# Antibody Fv variants against PqqD

The target was coenzyme PQQ synthesis protein D (PqqD) from Cyanophyceae: MISDNSLIVAKKEQVSSALAGEAVILNLESGVYYGLNPVGASIWNLIQKSTSVREIRDAILEEYNVDFDQCDRDVKALLEQLQDQGMIEVQHETAA

The starting Fv, numbered sequentially along each chain, was: VH: QVQLVQSGAEVKKPGASVKVSCKASGYGSDQYNANWVRQAPGQGLEWMGEILILFDATYYDEKFQGRVTMTRDTSISTAYMELSRLRSDDTAVYYCARDLDSRDRSLAYWGQGTTVTVSS VL: DIQMTQSPSFLSASVGDRVTITCRASQSISNRLAWYQQKPEKAPKRLIYKASTLDSGVPSRFSGSGSGTEFTLTISSLQPEDFATYYCQQSYSPPFTFGQGTKLEIK

Here is the predicted structure of the unmutated complex.
């Protein structure tokens, strides 16, 4: 389960391409393509290094004119999809 | 509150396609993700997939991969589900539904359902 | 995929009875379990989410419990309007699968 303090990083087994601000990601293990519009591509770029869910959400809120509740809900939903597809690693605990 | 209104009933022949619409209204309605769930006559509920409106990202149940396409038009607060290469066992009521809580993903709002009948 | 199994498939009870419906997940889903009520020719209505949180407007005779793999929906005093089919659904990870349903008939 993904929470605000979860750390997110893209797995290395992906091949991705960026065109016109969008991203197309091929999961080499499953053979499934995953397409992201510019907002989603921004998230994919952020998680190329370990990044907390809070940082991802805040970055999208700063760059785009979207409601906090929608952004929070949709960022977490996207990350759940990516996790289920085996495209990201999630670490759930960041407590000191 | 969000209200979901779906397009009307459809009768199709095997091999055809059907596209069901789901228009959302109410506060924040253009920002909600869409889930699609179907129910064959006398059968249970079957989750088909979702589209994340903000990202235009889709996830389909494996059973429907290659036959289903979920899209949206944010300018009219409408989500769409298209199912191709229909066969008789696709006869069902198709529901759009929306989750509300990012930590829960259960379906708080449901459309009235669209009956799709596939017969020769 | 996470499989959801409901028990029983059919339940017959009298007004005033306490009824319990169970739902088992094929793997742990934490508390990410919802219950829905569906009456004939109507869309499902969410009753409970996060295993035990009652949705707005749902009568207090409905309650949910459980976590991990075992969950229950309880109706403490059955009313005539509770005749319906009940579904559980895991909301833990996609695909968000449903149980097969429990048809509750009033004697």
């Amino acid at each position: 389960m993904i929470s605000d303090n979860s750390l997110i990083v893209a797995k290395k087994e992906q091949v991705s391409s960026a065109l016109a601000g969008e991203a197309v990601i091929l999961n080499l293990e499953s053979g499934v393509y995953y397409g992201l519009n510019p907002v989603g591509a921004s998230i994919w770029n952020l998680i190329q290094k370990s990044t907390s869910v809070r940082e991802i959400r805040d970055a999208i809120l700063e760059e785009y004119n979207v409601d906090f509740d929608q952004c929070d809900r949709d960022v977490k939903a996207l990350l759940e999809q990516l996790q289920d597809q085996g495209m990201i690693e999630v670490q759930h605990e960041t407590a000191a | 509150q969000v209200q979901l209104v779906q397009s009307g009933a459809e009768v199709k022949k095997p091999g055809a396609s059907v596209k069901v619409s789901c228009k959302a209204s109410g506060y924040g309605s253009d920002q909600y993700n869409a889930n699609w769930v179907r129910q064959a006559p006398g059968q249970g509920l079957e989750w088909m997939g979702e589209i994340l409106i903000l990202f235009d990202a889709t996830y389909y149940d494996e059973k429907f991969q290659g036959r289903v396409t979920m899209t949206r038009d944010t300018s009219i607060s409408t989500a769409y589900m298209e199912l191709s290469r229909l066969r008789s066992d696709d006869t069902a009521v198709y529901y759009c539904a929306r989750d509300l809580d990012s930590r829960d993903r259960s379906l708080a709002y449901w459309g009235q359902g669209t009956t799709v009948t596939v017969s020769s | 995929d996470i499989q959801m199994t409901q028990s029983p498939s059919f339940l017959s009870a009298s007004v005033g009875d306490r009824v319990t419906i169970t739902c088992r997940a094929s793997q742990s889903i934490s508390n990410r379990l919802a219950w829905y009520q569906q009456k004939p020719e109507k869309a499902p209505k969410r009753l409970i989410y996060k295993a035990s949180t009652l949705d707005s407007g749902v009568p207090s005779r409905f309650s949910g419990s459980g976590s991990g793999t075992e969950f229950t929906l309880t109706i403490s005093s059955l009313q005539p309007e509770d005749f319906a089919t009940y579904y559980c659904q895991q909301s833990y990870s996609p695909p968000f699968t449903f149980g097969q349903g429990t048809k509750l008939e009033i004697k």

All structures and effects on binding were computed rather than measured, and they may be mistaken.

## Loops facing the target's helices

Heavy-chain F55K was predicted to weaken binding greatly. In the starting design, this CDR-H2 phenylalanine lay against target V39, G40, I43, D74, V75 and L78, with backbone hydrogen bonding to target N37. The lysine variant could not be placed reliably, probably because a charged side chain suited this largely nonpolar pocket poorly.

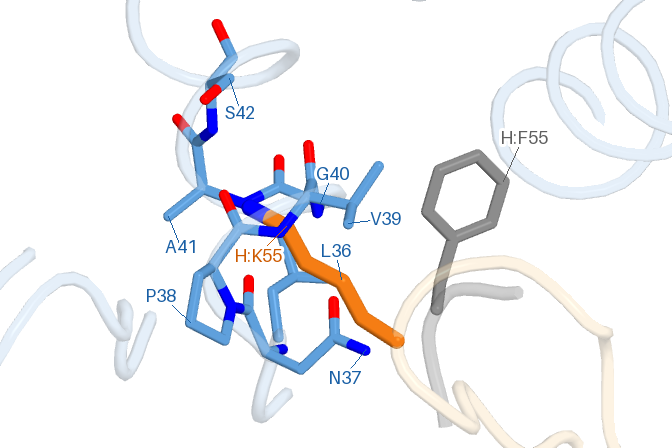
Heavy-chain F55K is laid onto the earlier pose near target N37, V39 and G40, with the old side chain gray, the new one orange and target residues blue. Only one of the repeated predictions is pictured each time, with dashes for its possible hydrogen bonds; a bond that most other predictions lack is treated as absent in the text.

Heavy-chain Y32R/D99Y gave a much poorer predicted binder than the start. Y32 in CDR-H1 and D99 in CDR-H3 had both only grazed target R73, and the variant had no dependable binding geometry. Adding a positive charge and removing a negative one beside an arginine may have been unfavorable, but the two effects were not separated.

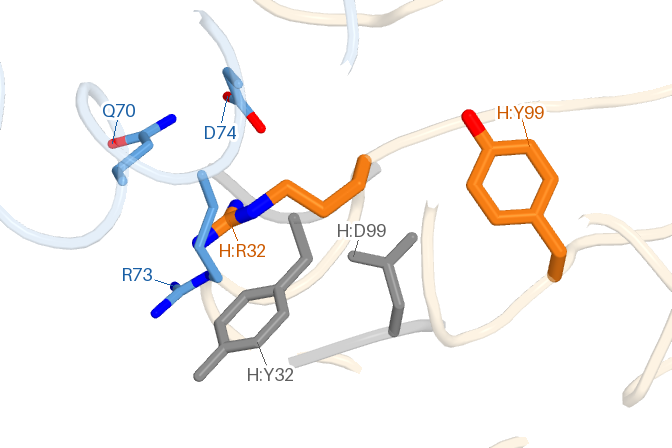
Heavy-chain Y32R/D99Y is shown with target Q70, R73 and D74.

With heavy-chain R105H, the modelled interaction became far weaker. The CDR-H3 arginine had rested on target A77 and formed a salt bridge with target E80. No reliable complex emerged with histidine, which is shorter and mostly neutral and presumably could not maintain that pairing.

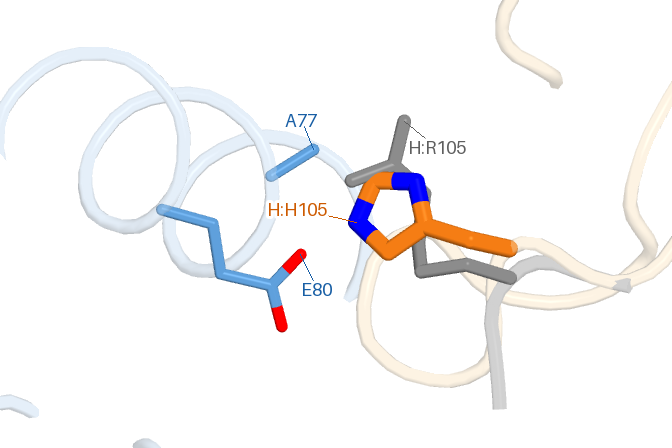
Heavy-chain R105H is superimposed on the earlier pose beside target A77 and E80.

Heavy-chain L52N was computed to be highly unfavorable. This CDR-H2 leucine had contacted target A77, L78 and Q81. The variant's position was uncertain, but a polar amide would be expected to cover the alanine and leucine less well.

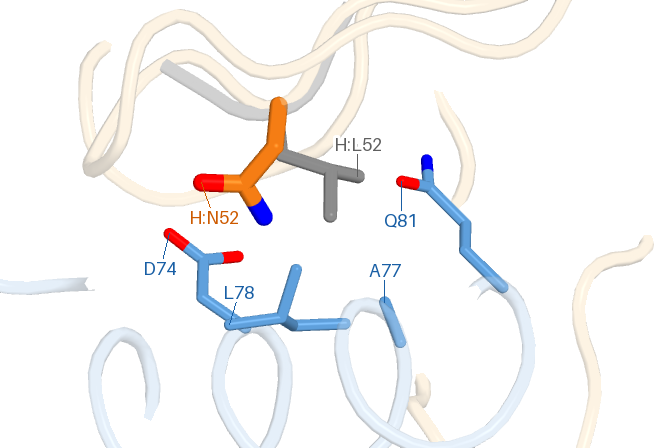
Heavy-chain L52N is laid onto the earlier pose with target D74, A77, L78 and Q81.

Heavy-chain Y59I was predicted to destabilize the complex severely. The CDR-H2 tyrosine had lain across target Q81, D84 and Q85 and hydrogen-bonded to D84. Isoleucine offers neither a flat ring nor a hydroxyl, which may explain why no convincing arrangement was found.

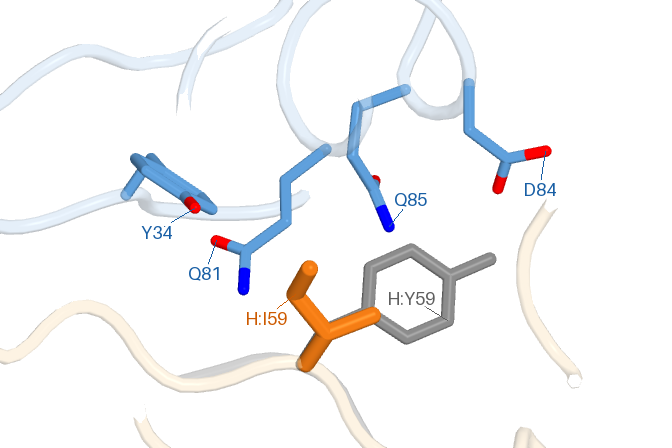
Heavy-chain Y59I is overlaid on the earlier pose near target Q81, D84 and Q85.

Heavy-chain F55L made a far poorer predicted binder. The pocket that phenylalanine had occupied around target V39, I43, V75 and L78 was largely nonpolar, yet the leucine variant had no well-defined placement. Hydrophobicity alone therefore seemed insufficient, and the ring's size and shape probably mattered.

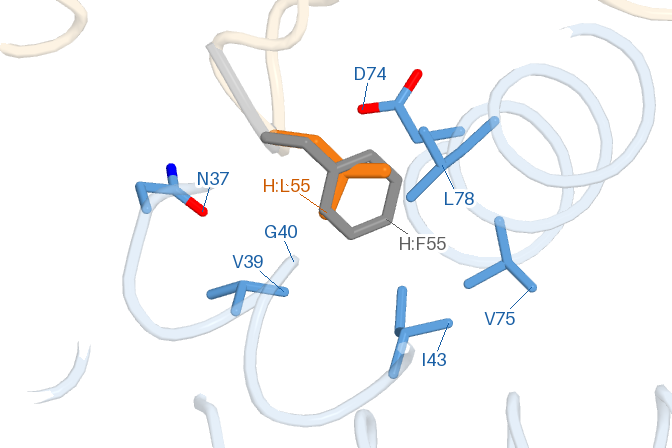
Heavy-chain F55L is shown among target V39, I43, V75 and L78.

The combination of heavy-chain L54Q and light-chain P94Y was predicted to weaken binding sharply. Heavy-chain L54 had touched target V39 and D74 and made a backbone hydrogen bond to N37, while light-chain P94 in CDR-L3 had met target D84. Lost nonpolar contact or crowding by tyrosine could have been responsible, but the structure was too uncertain to tell. The start remained the best design so far.

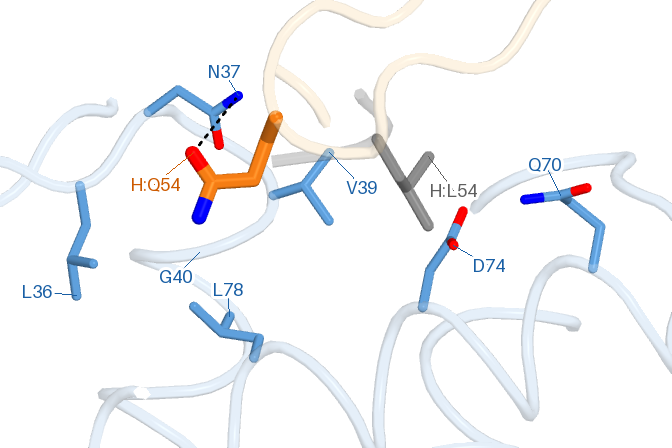
Heavy-chain L54Q is shown with target N37, V39 and D74.

## CDR-H3 near target R73

Heavy-chain L100D was predicted to strengthen binding and was carried forward. The leucine had only brushed target R73, and the aspartate made no persistent contact, although heavy-chain R103 gained one with target D69. Negative charge near target R73 or a shift in the loop may have helped, but direct contacts did not explain the gain.

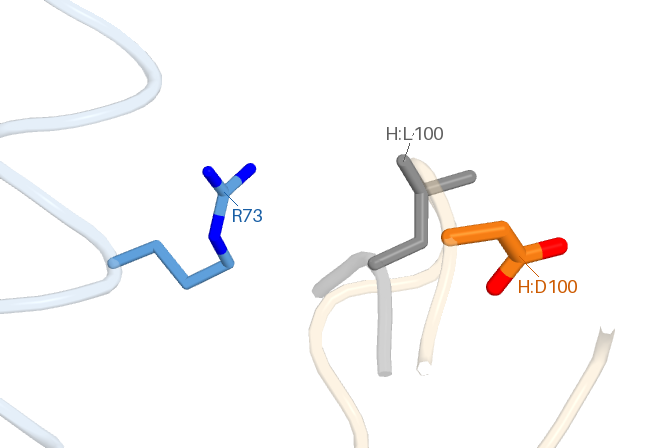
Heavy-chain L100D is shown beside target R73.

## CDR-H2 around target L78 and Q81

Adding heavy-chain E50Q made the modelled interaction much weaker than that of the best design so far. The glutamate had hydrogen-bonded to target Q81, and the variant could not be positioned with confidence. Glutamine is similar in size and also forms hydrogen bonds, so the carboxylate itself appeared important.

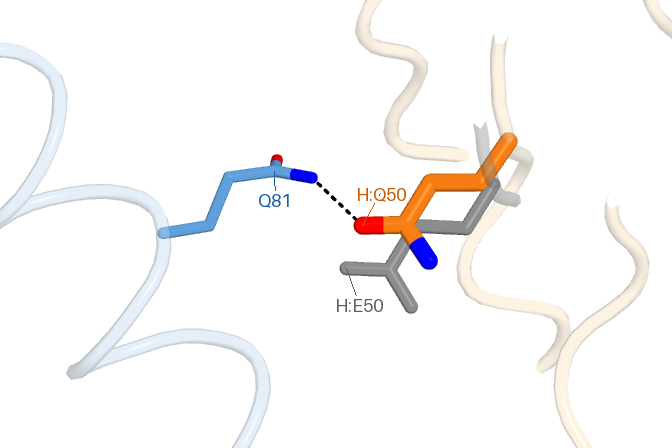
Heavy-chain E50Q is shown beside target Q81.

Heavy-chain A57V was computed to be unfavorable. Alanine had sat at the edge of contact with target L36, L78 and Q81. Valine pressed against target L78, and heavy-chain D99 gained a salt bridge with target R73. These added contacts did not account for the decline, though a branched side chain may have fitted the space less well.

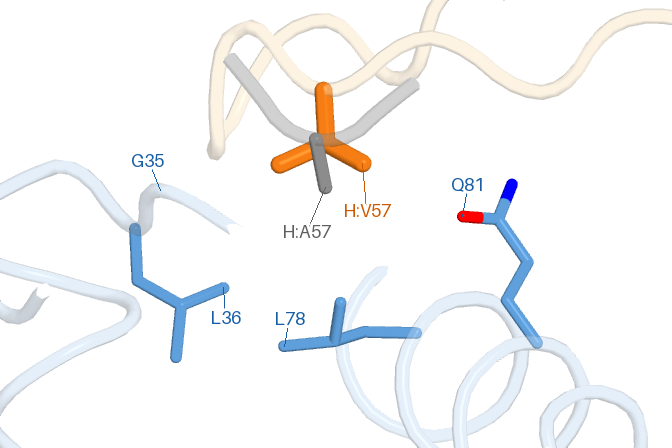
Heavy-chain A57V is shown with target G35, L36, L78 and Q81.

Heavy-chain F55L, now made in the design carrying L100D, was again predicted to destabilize the complex greatly. Phenylalanine had still occupied the pocket lined by target V39, I43, V75 and L78, and leucine again gave no trustworthy complex. The apparent preference for the ring thus held in both backgrounds.

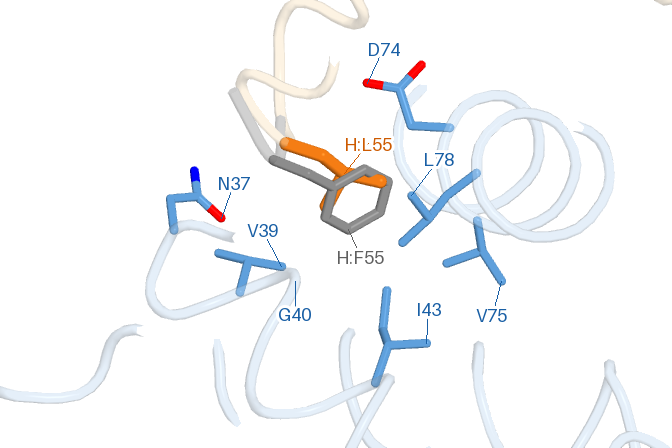
Heavy-chain F55L is shown with target N37, V39, I43 and L78.

## CDR-L3, CDR-H3 and the target's acidic residues

Light-chain P94I gave a better predicted binder and became the best design so far. Proline had made only glancing contact with target E80, Q81 and D84, whereas isoleucine settled against Q81 and D84, plausibly covering the helix more fully. Elsewhere, heavy-chain Q31 gained contact with target Q70, and heavy-chain R103 lost its packing against target D69.

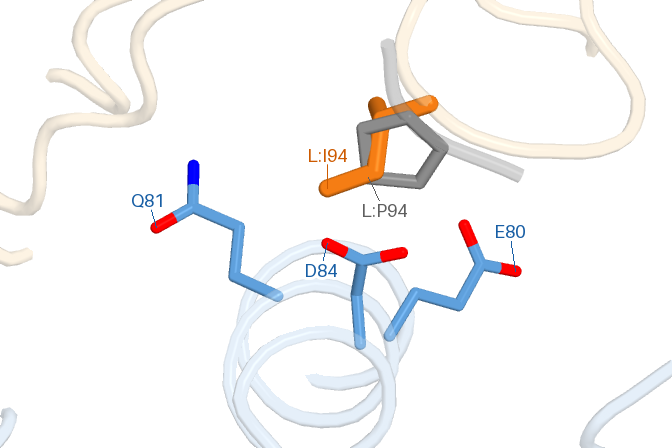
Light-chain P94I is shown with target E80, Q81 and D84.

Heavy-chain R103D together with light-chain I94R was predicted to stabilize the complex further, and both replacements were kept. Light-chain R94 retained the contacts with target Q81 and D84, formed salt bridges with E80 and D84, and added a backbone hydrogen bond to D84. Heavy-chain R103 had formed salt bridges with target D69 and D72, whereas D103 scarcely reached target R73. Heavy-chain D56 also gained contact with target N37, and heavy-chain L54 lost contact with target V39. The new charge pairs may have outweighed those lost, but neither replacement was tested alone.

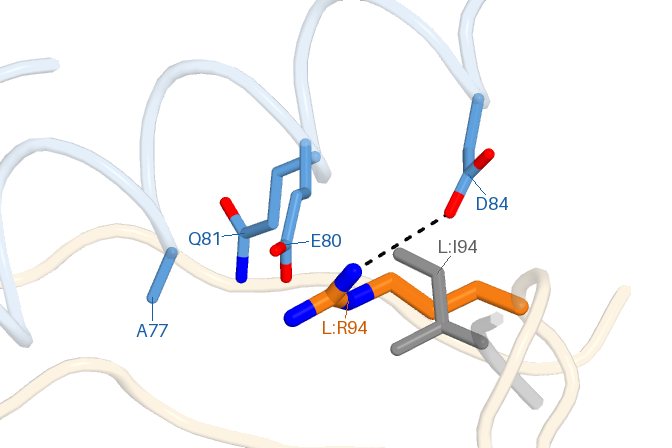
Light-chain I94R is shown with target A77, E80, Q81 and D84.

## CDR-H2 and the first loop of each chain

Heavy-chain Q31K/L54V was computed to be strongly unfavorable. The lysine preserved glutamine's contact with target Q70 and its backbone hydrogen bond to R73. The valine touched target Q70 as well as D74, but its backbone hydrogen bond went to D74 instead of N37. Light-chain R32 also lost its salt bridge with target E80. This suggested a shifted binding position, which could not be assigned to either replacement alone.

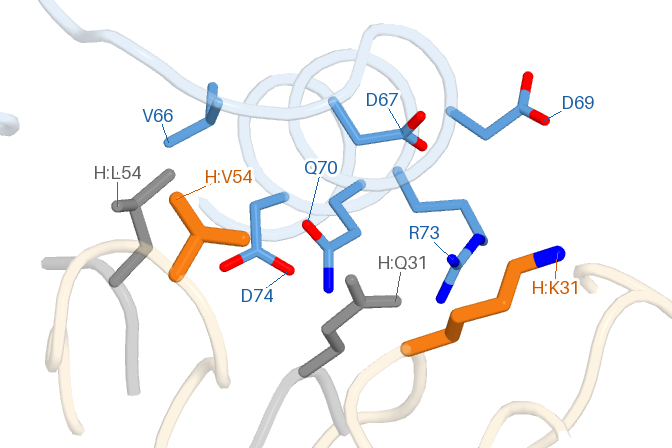
Heavy-chain Q31K/L54V is shown with target V66, Q70, R73 and D74.

With heavy-chain T58I, the modelled interaction became stronger, and the replacement was retained. Both side chains only skimmed target Y34 and Q81, and isoleucine also approached Q85. The benefit may have been indirect, since heavy-chain L54 gained contact with target V66 and heavy-chain D101 formed a salt bridge with target R73.

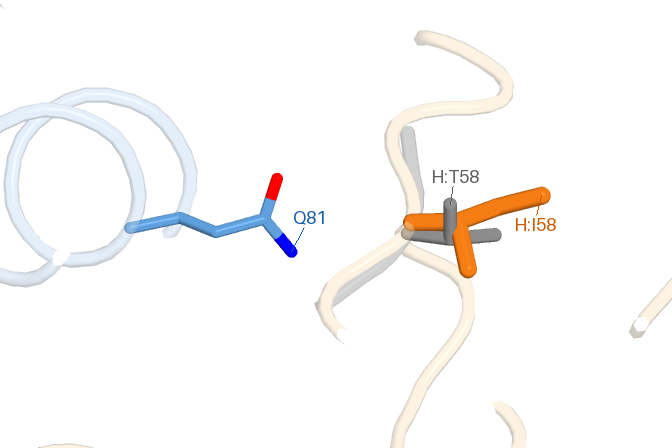
Heavy-chain T58I is shown beside target Q81.

Heavy-chain F55S with light-chain R32W was a far poorer predicted binder than the best design so far. The pair removed both the ring from the target's nonpolar pocket and the CDR-L1 arginine that had paired with target E80. No reliable placement was obtained, and either loss could have contributed.

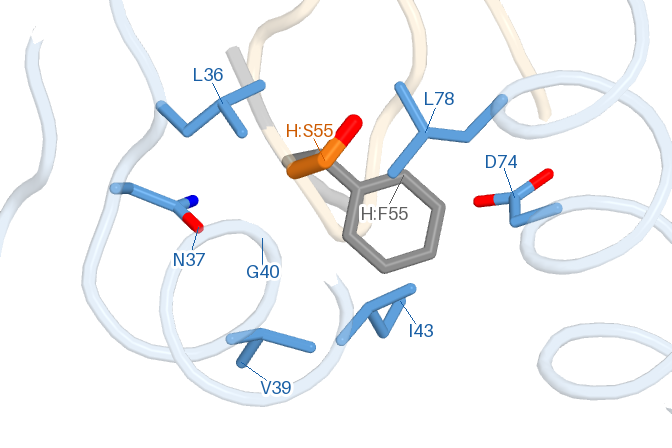
Heavy-chain F55S is shown with target N37, V39, I43 and L78.

## The complete interface

The best design overall carried heavy-chain T58I/L100D/R103D and light-chain P94R. It was a far better predicted binder than the start, and its interface was modelled with confidence.

Its sequence was: VH: QVQLVQSGAEVKKPGASVKVSCKASGYGSDQYNANWVRQAPGQGLEWMGEILILFDAIYYDEKFQGRVTMTRDTSISTAYMELSRLRSDDTAVYYCARDDDSDDRSLAYWGQGTTVTVSS VL: DIQMTQSPSFLSASVGDRVTITCRASQSISNRLAWYQQKPEKAPKRLIYKASTLDSGVPSRFSGSGSGTEFTLTISSLQPEDFATYYCQQSYSRPFTFGQGTKLEIK

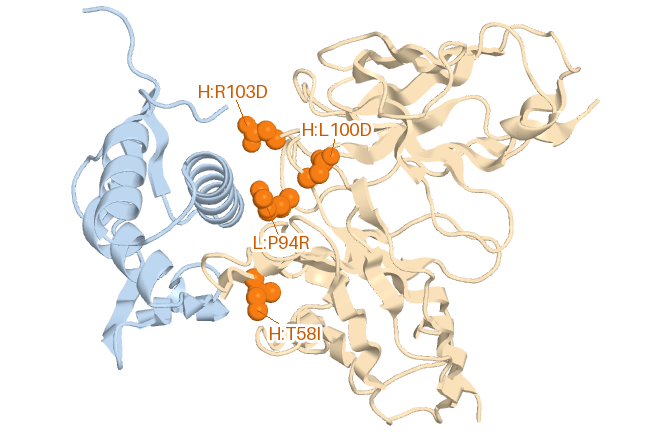
The final complex is shown with the target pale blue, the binder pale orange and the side chains that differ from the start as orange spheres.

The predictions favored an interface built on heavy-chain CDR-H2. They preferred aromatic F55 in the target's nonpolar pocket, nonpolar L52 over target A77 and L78, the E50 carboxylate at target Q81, the Y59 ring along target Q81, D84 and Q85, and a small residue at heavy-chain position 57. Isoleucine was preferred to threonine at heavy-chain position 58 despite little direct contact.

Around this core, the favored design largely matched the target's charges. Heavy-chain R105 and light-chain R32 paired with target E80, light-chain R94 with target E80 and D84, and heavy-chain D101 with target R73. The match was imperfect, since heavy-chain D103 lay near the like charge of target D72.

The predictions argued against putting a charged or smaller side chain in place of heavy-chain F55, making heavy-chain L52 polar, removing the ring of heavy-chain Y59, or neutralizing heavy-chain E50 or R105. The computed gains came instead from variants that left these residues intact and altered the positions around them.